Scientist: The target is the peptidase S24/S26A/S26B/S26C domain-containing protein from Sphingomonas sp. Leaf242.

Target sequence: MFKETFALDASVIEQVAPGRSTTPLTFKAIRVDTRVDAREIDLGAILLVDQAGPRIGRQGALMLYTYAGFAGVSEMFRHPDGTVELLRAADTSIRIALKDLRIWGQVLWIGQPAK

Starting minibinder: MKRKKKSDYSSNVYDEDGNPYPFIVLLDDDEYYFDTLEEAKEFIKKKGDKGKLLIQVELEIVIN

Structure prediction before any mutation:
């Protein structure tokens, strides 16, 4: 049984992740088939997600996560007390213990139909 | 180019371990598969800077 694959022009990677190592390539494509808590990501979108390395604390980096059965995409900040702050839309944020949070990786590219 | 599958198997995108090859060069009506970006780029240079370079990633259907 094949795993389904998704192919992109390699120039996209140089645009969205310049200088990122591709050996090994740690990217996965994720089809959004459930609602995610994220600005401007709709059902049917495909997310290119890099699963390598430490992911928390990079300013401007969008991270794909799941928590308590819900999915979302937001910037994240790790605090000294071991919690992670999710910087959500508007001026809202939530703070979650790291152990309760699954981080899938950094969202590098979003492909979705225009609205 | 190390152990590579023949390009005339355009639907066969997996290595012997079942992992998708991460890099594909489309050239003429053939597909060429590579483990590394460097190998794919060298191939393109040897072919006169021709061919379309793609990355290939596993597609997951559901976020859990």
């Amino acid at each position: 049984m094949f795993k389904e694959t998704f192919a992109l022009d390699a120039s996209v990677i140089e645009q969205v992740a310049p200088g990122r190592s591709t050996t090994p390539l740690t990217f996965k494509a994720i089809r959004v088939d459930t609602r995610v808590d994220a600005r401007e990501i709709d059902l049917g979108a495909i997310l290119l997600v890099d699963q390598a390395g430490p992911r928390i604390g990079r300013q401007g980096a969008l991270m794909l996560y799941t928590y308590a059965g819900f999915a979302g995409v937001s910037e994240m900040f790790r605090h000294p007390d071991g919690t992670v702050e999710l910087l959500r839309a508007a001026d809202t944020s939530i703070r979650i213990a790291l152990k309760d949070l699954r981080i899938w990786g950094q969202v590098l590219w979003i492909g979705q139909p225009a609205k | 180019m190390k152990r590579k599958k023949k390009s005339d198997y355009s639907s066969n995108v997996y290595d012997e371990d079942g992992n998708p090859y991460p890099f594909i060069v489309l050239l003429d009506d053939d597909e060429y598969y590579f483990d590394t970006l460097e190998e794919a780029k060298e191939f393109i240079k040897k072919k006169g800077d021709k061919g379309k370079l793609l990355i290939q990633v596993e597609l997951e259907i559901v976020i859990n």

Colleague: All structures and binding changes here are computed predictions, not observations.

Scientist: Is Q56E/L59V in the binder harmful or helpful?

Colleague: Harmful, the model predicts, with no reliable placement on the target. Binder Q56, on the third strand, originally hydrogen-bonds to target T5, while binder L59, in the following loop, rests against target E4, T5, A29 and R31. Glutamate adds a charge and valine shortens the reach, but their effects can't be separated here.

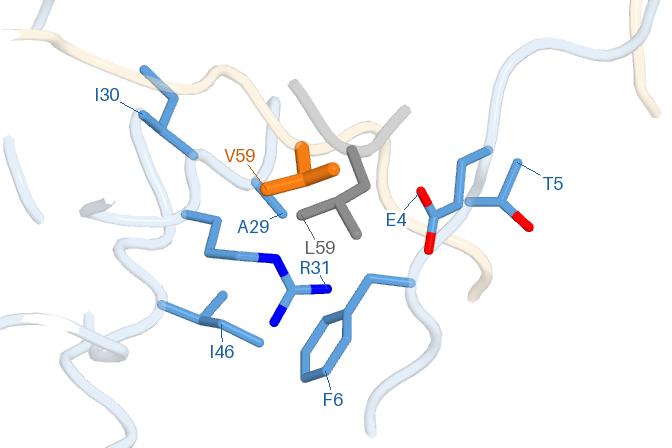
L59V overlaid on the earlier pose near target E4, T5, A29 and R31, with the old side chain gray, the new orange and target residues blue. Here and below, any dashes link polar atoms that lie close in one sampled model; the discussion ignores those that don't recur across predictions.

Scientist: I'd welcome your opinion on whether P22M pushes affinity up or down.

Colleague: Down, by prediction, and the binding arrangement becomes uncertain. Binder P22 sits against target L25, just before the binder's first strand. Methionine is also hydrophobic, so the loss may come from removing the ring that stiffens this loop.

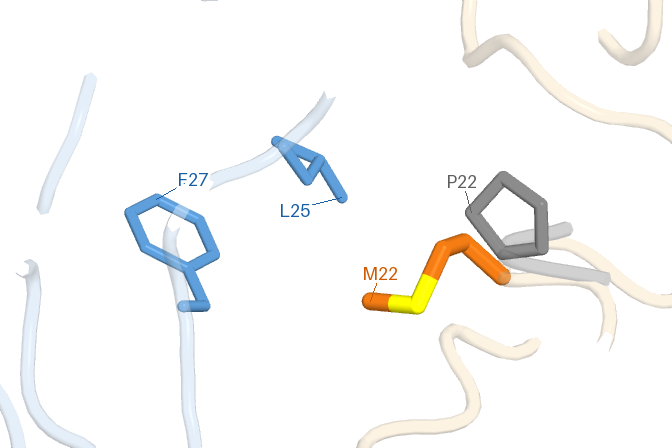
P22M beside target L25 and F27.

Scientist: Tell me plainly whether F23T helps or harms binding.

Colleague: Harms, as modelled, leaving no dependable pose. Binder F23, on the first strand, leans on target T22. Threonine is smaller and more polar, so it probably can't replace the ring's packing, whether against the target or within the binder.

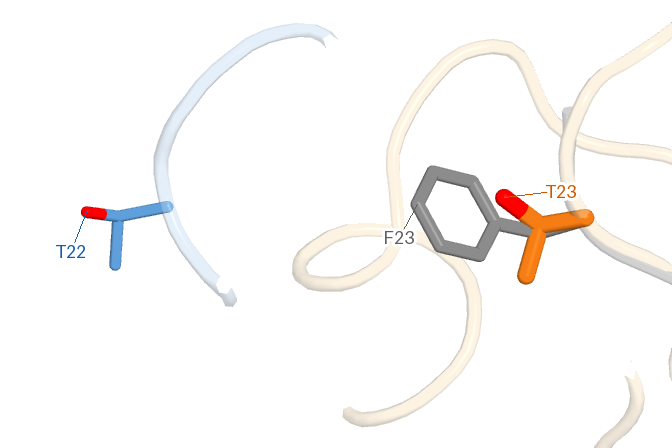
F23T beside target T22.

Scientist: Is K52G helpful or harmful?

Colleague: Harmful, the prediction says, again without a settled pose. Binder K52 only grazes target D9, which hardly explains that. Glycine may instead loosen the start of the third strand, which pairs with the target's backbone.

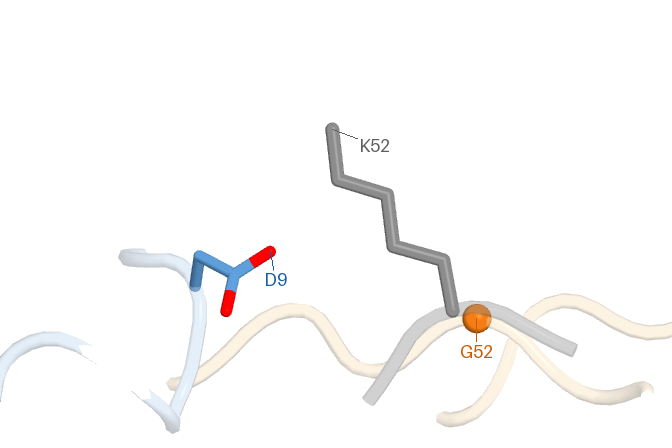
K52G overlaid on the earlier pose near target D9.

Scientist: Would you expect N64Q to move affinity up or down?

Colleague: Neither direction, the model suggests. The binder's terminal N64 has no lasting target contact, and the longer glutamine merely brushes target T66, R102 and W104. That seems too little to matter, and asparagine stays.

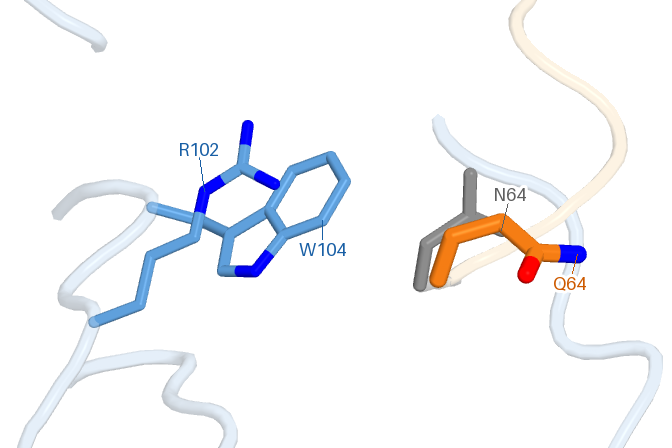
N64Q near target R102 and W104.

Scientist: Plainly, does Q56Y help or harm?

Colleague: It harms predicted binding, and the mutant finds no convincing position. Binder Q56 both touches and hydrogen-bonds to target T5. A bulky, rigid ring may fit poorly where the binder and target strands run side by side.

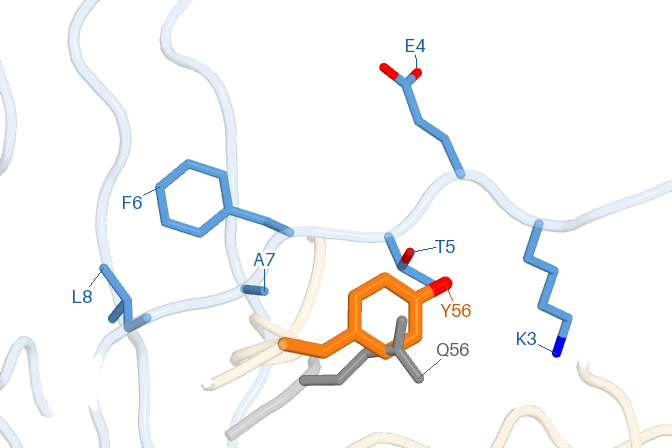
Q56Y overlaid on the earlier pose along target K3 to L8.

Scientist: Is V57A harmful or helpful?

Colleague: Harmful, according to the model, which can't place it with confidence. Binder V57 pairs its backbone with target F6 and nestles among target F6, F27, K28, A29 and L48. Alanine probably leaves that largely hydrophobic pocket underfilled.

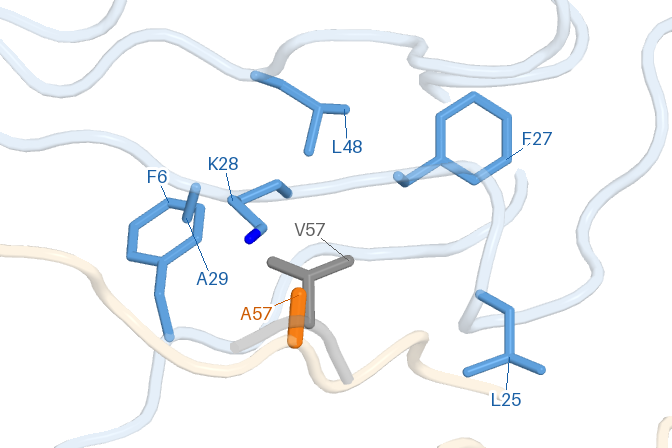
V57A among target F6, F27, K28, A29 and L48.

Scientist: What's your view on L54I: affinity up or down?

Colleague: Down, in the prediction, with the pose in doubt. Binder L54 lies against target L8 and D9, within the paired strands. Isoleucine is equally large but branches nearer the backbone, so shape may matter here. The starting sequence remains the best design so far.

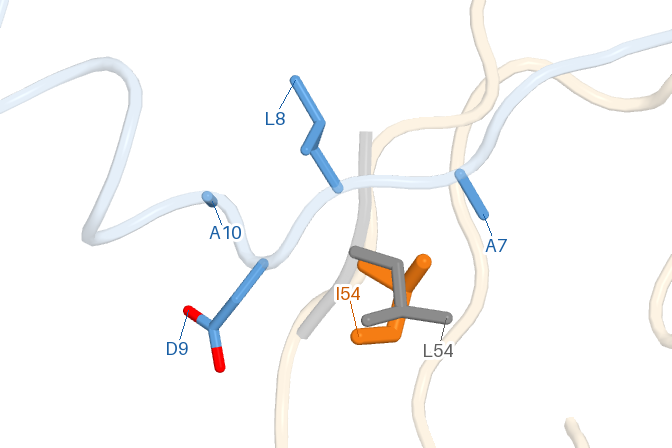
L54I beside target A7, L8, D9 and A10.

Scientist: Tell me whether I61D helps or harms.

Colleague: It helps predicted binding. Binder I61, in the C-terminal tail, makes only glancing contact with target E4, R31 and D33. Aspartate forms a salt bridge with R31, which apparently outweighs sitting near the like-charged D33. Binder V62 also gains a backbone hydrogen bond to R31 and contact with target V32. This becomes the best design so far.

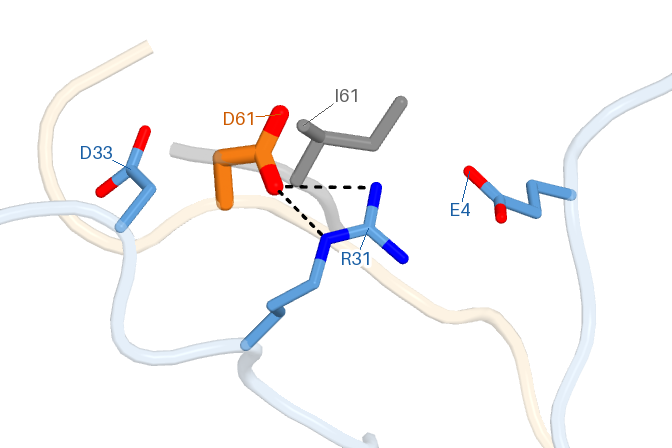
I61D near target E4, R31 and D33.

Scientist: On that background, is L59W harmful or helpful?

Colleague: Harmful, by the model's estimate. Tryptophan keeps the contacts of binder L59, adds target F6 and I46, and hydrogen-bonds to the backbone of target T5. But binder V57 loses its packing on F6, and binder E58 its packing on target K3 and K28. The large ring seems to gain contacts at its neighbours' expense, so leucine stays.

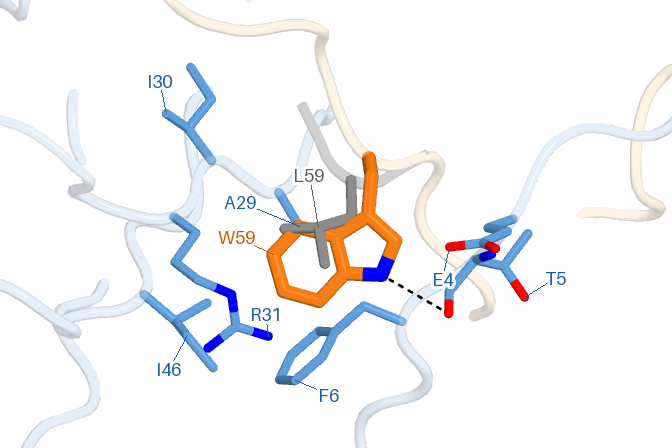
L59W among target E4, T5, F6, A29, R31 and I46.

Scientist: I'd like your opinion on whether Y14R raises or lowers affinity.

Colleague: Neither, judging by the prediction. In this binder loop, arginine preserves tyrosine's contact with target F2 and its hydrogen bond to the backbone of target K3. Packing on target K3 and T5 goes, as does binder E58's salt bridge to K3, at little apparent cost. The swap isn't kept.

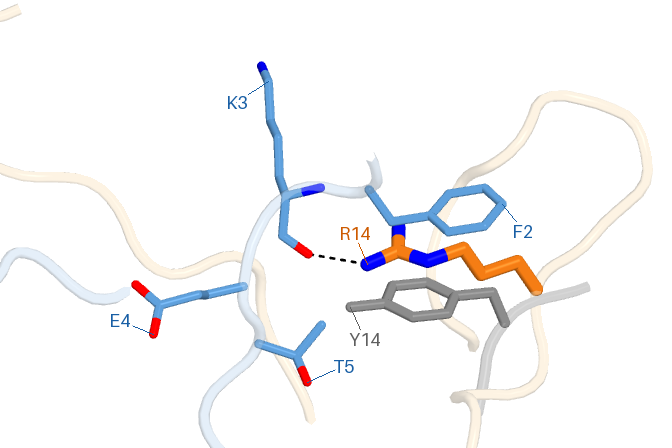
Y14R beside target F2, K3, E4 and T5.

Scientist: Put plainly, does E60Q help or harm?

Colleague: Neither, really, as computed. Binder E60 forms a salt bridge with target K28, and glutamine substitutes a hydrogen bond. The tail's backbone bonds to target A29 and R31 survive, suggesting that the charge is dispensable. The best design so far still carries only I61D.

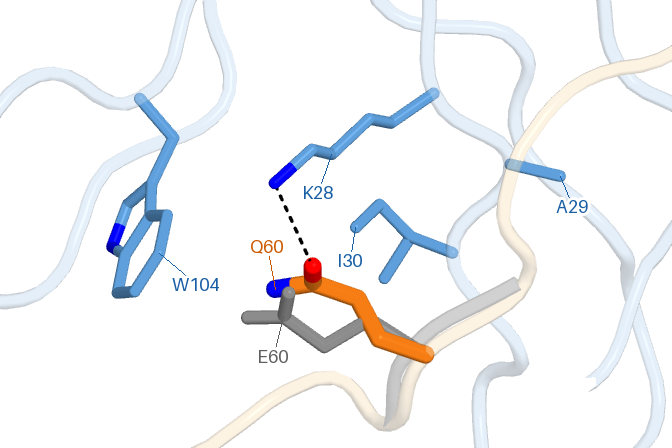
E60Q near target K28, A29, I30 and W104.

Scientist: Is V57F/V62I harmful or helpful?

Colleague: Helpful, the model predicts. Binder F57 reaches target I13, P24 and L48, though it gives up packing on target F6 and K28. In the tail, binder I62 retains valine's contacts with target I30 and V32, adds T34 and A71, and trades a backbone bond with R31 for one with D33. Either swap could be responsible, and both enter the best design so far.

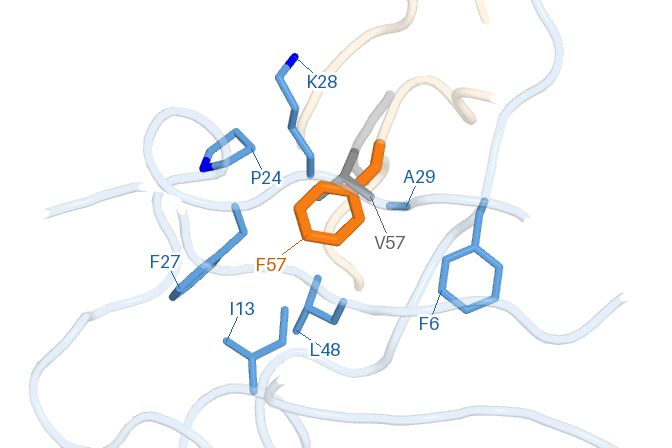
V57F among target F6, I13, P24, F27, A29 and L48.

Scientist: Does the reversal F57V, with I62 retained, push affinity up or down?

Colleague: Neither direction, the prediction indicates. Valine returns to target F6 and K28 and lets go of I13, P24 and L48, while binder E58 regains a backbone bond to target A29. Both side chains seem to fill the pocket adequately, which points to V62I as the likelier source of the previous gain. F57 stays.

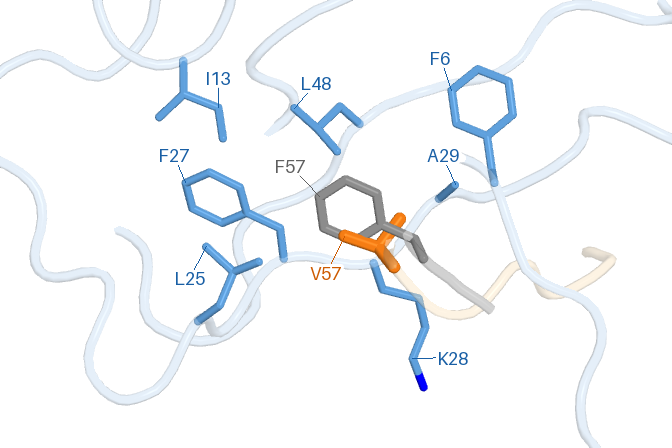
F57V among target F6, I13, F27, K28, A29 and L48.

Scientist: Tell me directly whether Y14M/K52N helps or harms.

Colleague: Neither, in the model. Binder M14 only skims target K3, losing tyrosine's hydrogen bond and packing, although binder N12 picks up target F2. Binder N52 touches target D9 more lightly than lysine does. Unless the effects cancel, neither original side chain is essential, which fits glycine's trouble at 52 being flexibility. Neither swap is kept.

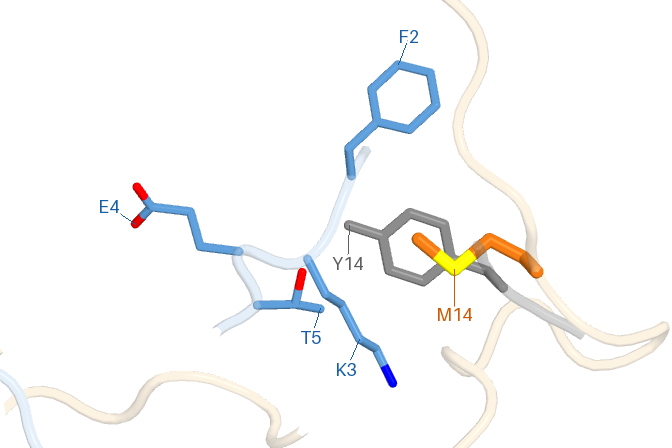
Y14M beside target F2, K3, E4 and T5.

Scientist: Is L37F helpful or harmful?

Colleague: Neither, going by the prediction. Binder L37, on the helix, scarcely reaches target T22, whereas phenylalanine rests against it. Extra contact with this small, polar loop residue apparently earns little, so leucine remains.

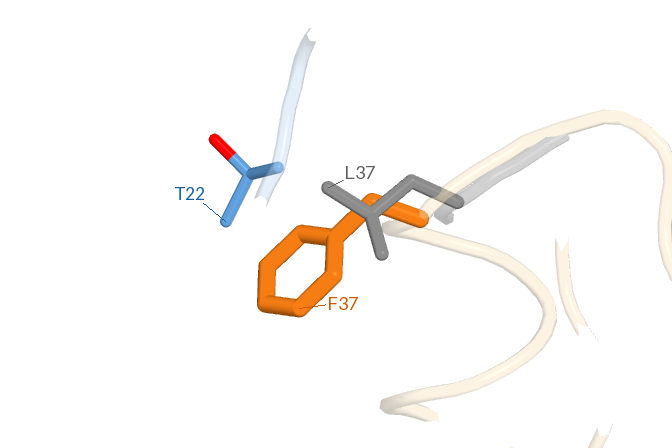
L37F beside target T22.

Scientist: And your opinion on Q56N: does affinity go up or down?

Colleague: Up, the model predicts. Binder N56 still touches target T5 but lacks glutamine's hydrogen bond, and binder Y14 loses contact with T5 too. Those losses don't explain a gain. A compact, neutral side chain may simply fit better, consistent with the tyrosine and glutamate mutants. Q56N joins the best design so far.

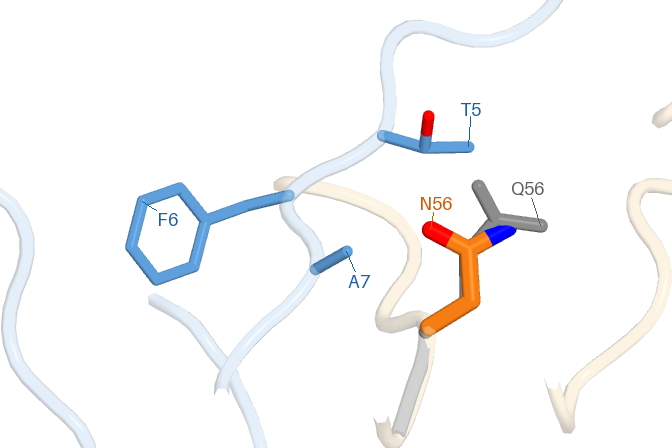
Q56N beside target T5, F6 and A7.

Scientist: Tell me plainly whether L59F helps or harms.

Colleague: Harms, and by a large predicted margin. Phenylalanine adds target F6 and I30 to the contacts of binder L59. However, binder F57 loses target A29, and binder E60 loses its salt bridge to target K28 and backbone bond to target R31, while binder E58 takes up bonds to K28 and A29. As with tryptophan, a ring seems to disturb its neighbours, though the contacts don't explain why this one costs more.

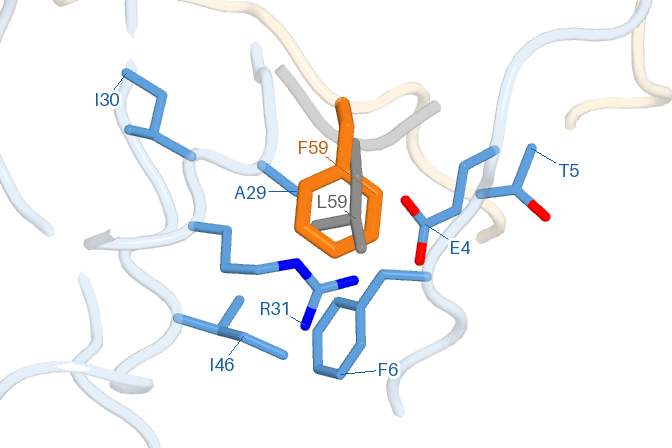
L59F among target E4, T5, F6, A29, R31 and I46.

Scientist: Which design is best overall?

Colleague: The one carrying Q56N/V57F/I61D/V62I. It is predicted to bind far better than the start, with a confidently modelled interface.

Final sequence: MKRKKKSDYSSNVYDEDGNPYPFIVLLDDDEYYFDTLEEAKEFIKKKGDKGKLLINFELEDIIN

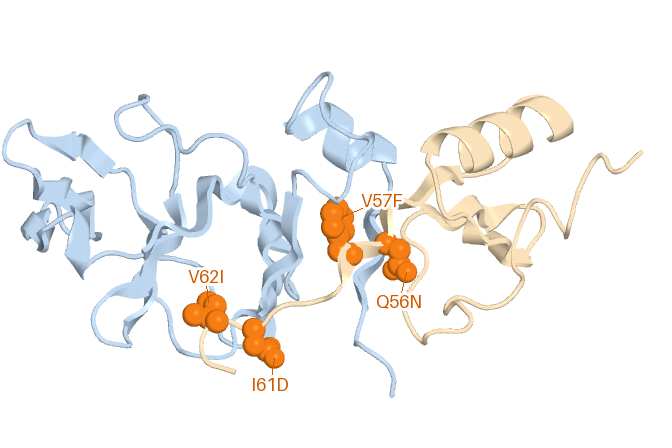
The final complex, with the target pale blue, the binder pale orange and side chains that differ from the start as orange spheres.

Scientist: So what does this target want from a binder?

Colleague: The predictions favor an extended segment whose backbone pairs with the target's: binder 53, 55, 57 and 59 with target A10, L8, F6 and E4, then binder 60 with target A29 and R31. Along it, they favor leucine at binder 54, a compact amide at 56, valine or phenylalanine in the hydrophobic pocket at 57, and leucine at 59. In the tail, they favor aspartate at 61, facing target R31, and probably isoleucine at 62, against target I30, V32, T34 and A71.

Binder P22 and F23 look worth preserving, while 14, 37, 60 and 64 tolerate the swaps tried. The predictions argue against glycine at 52, isoleucine at 54, alanine at 57, and aromatic rings at 56 and especially 59, where extra contacts seem to come at the cost of the neighbouring ones.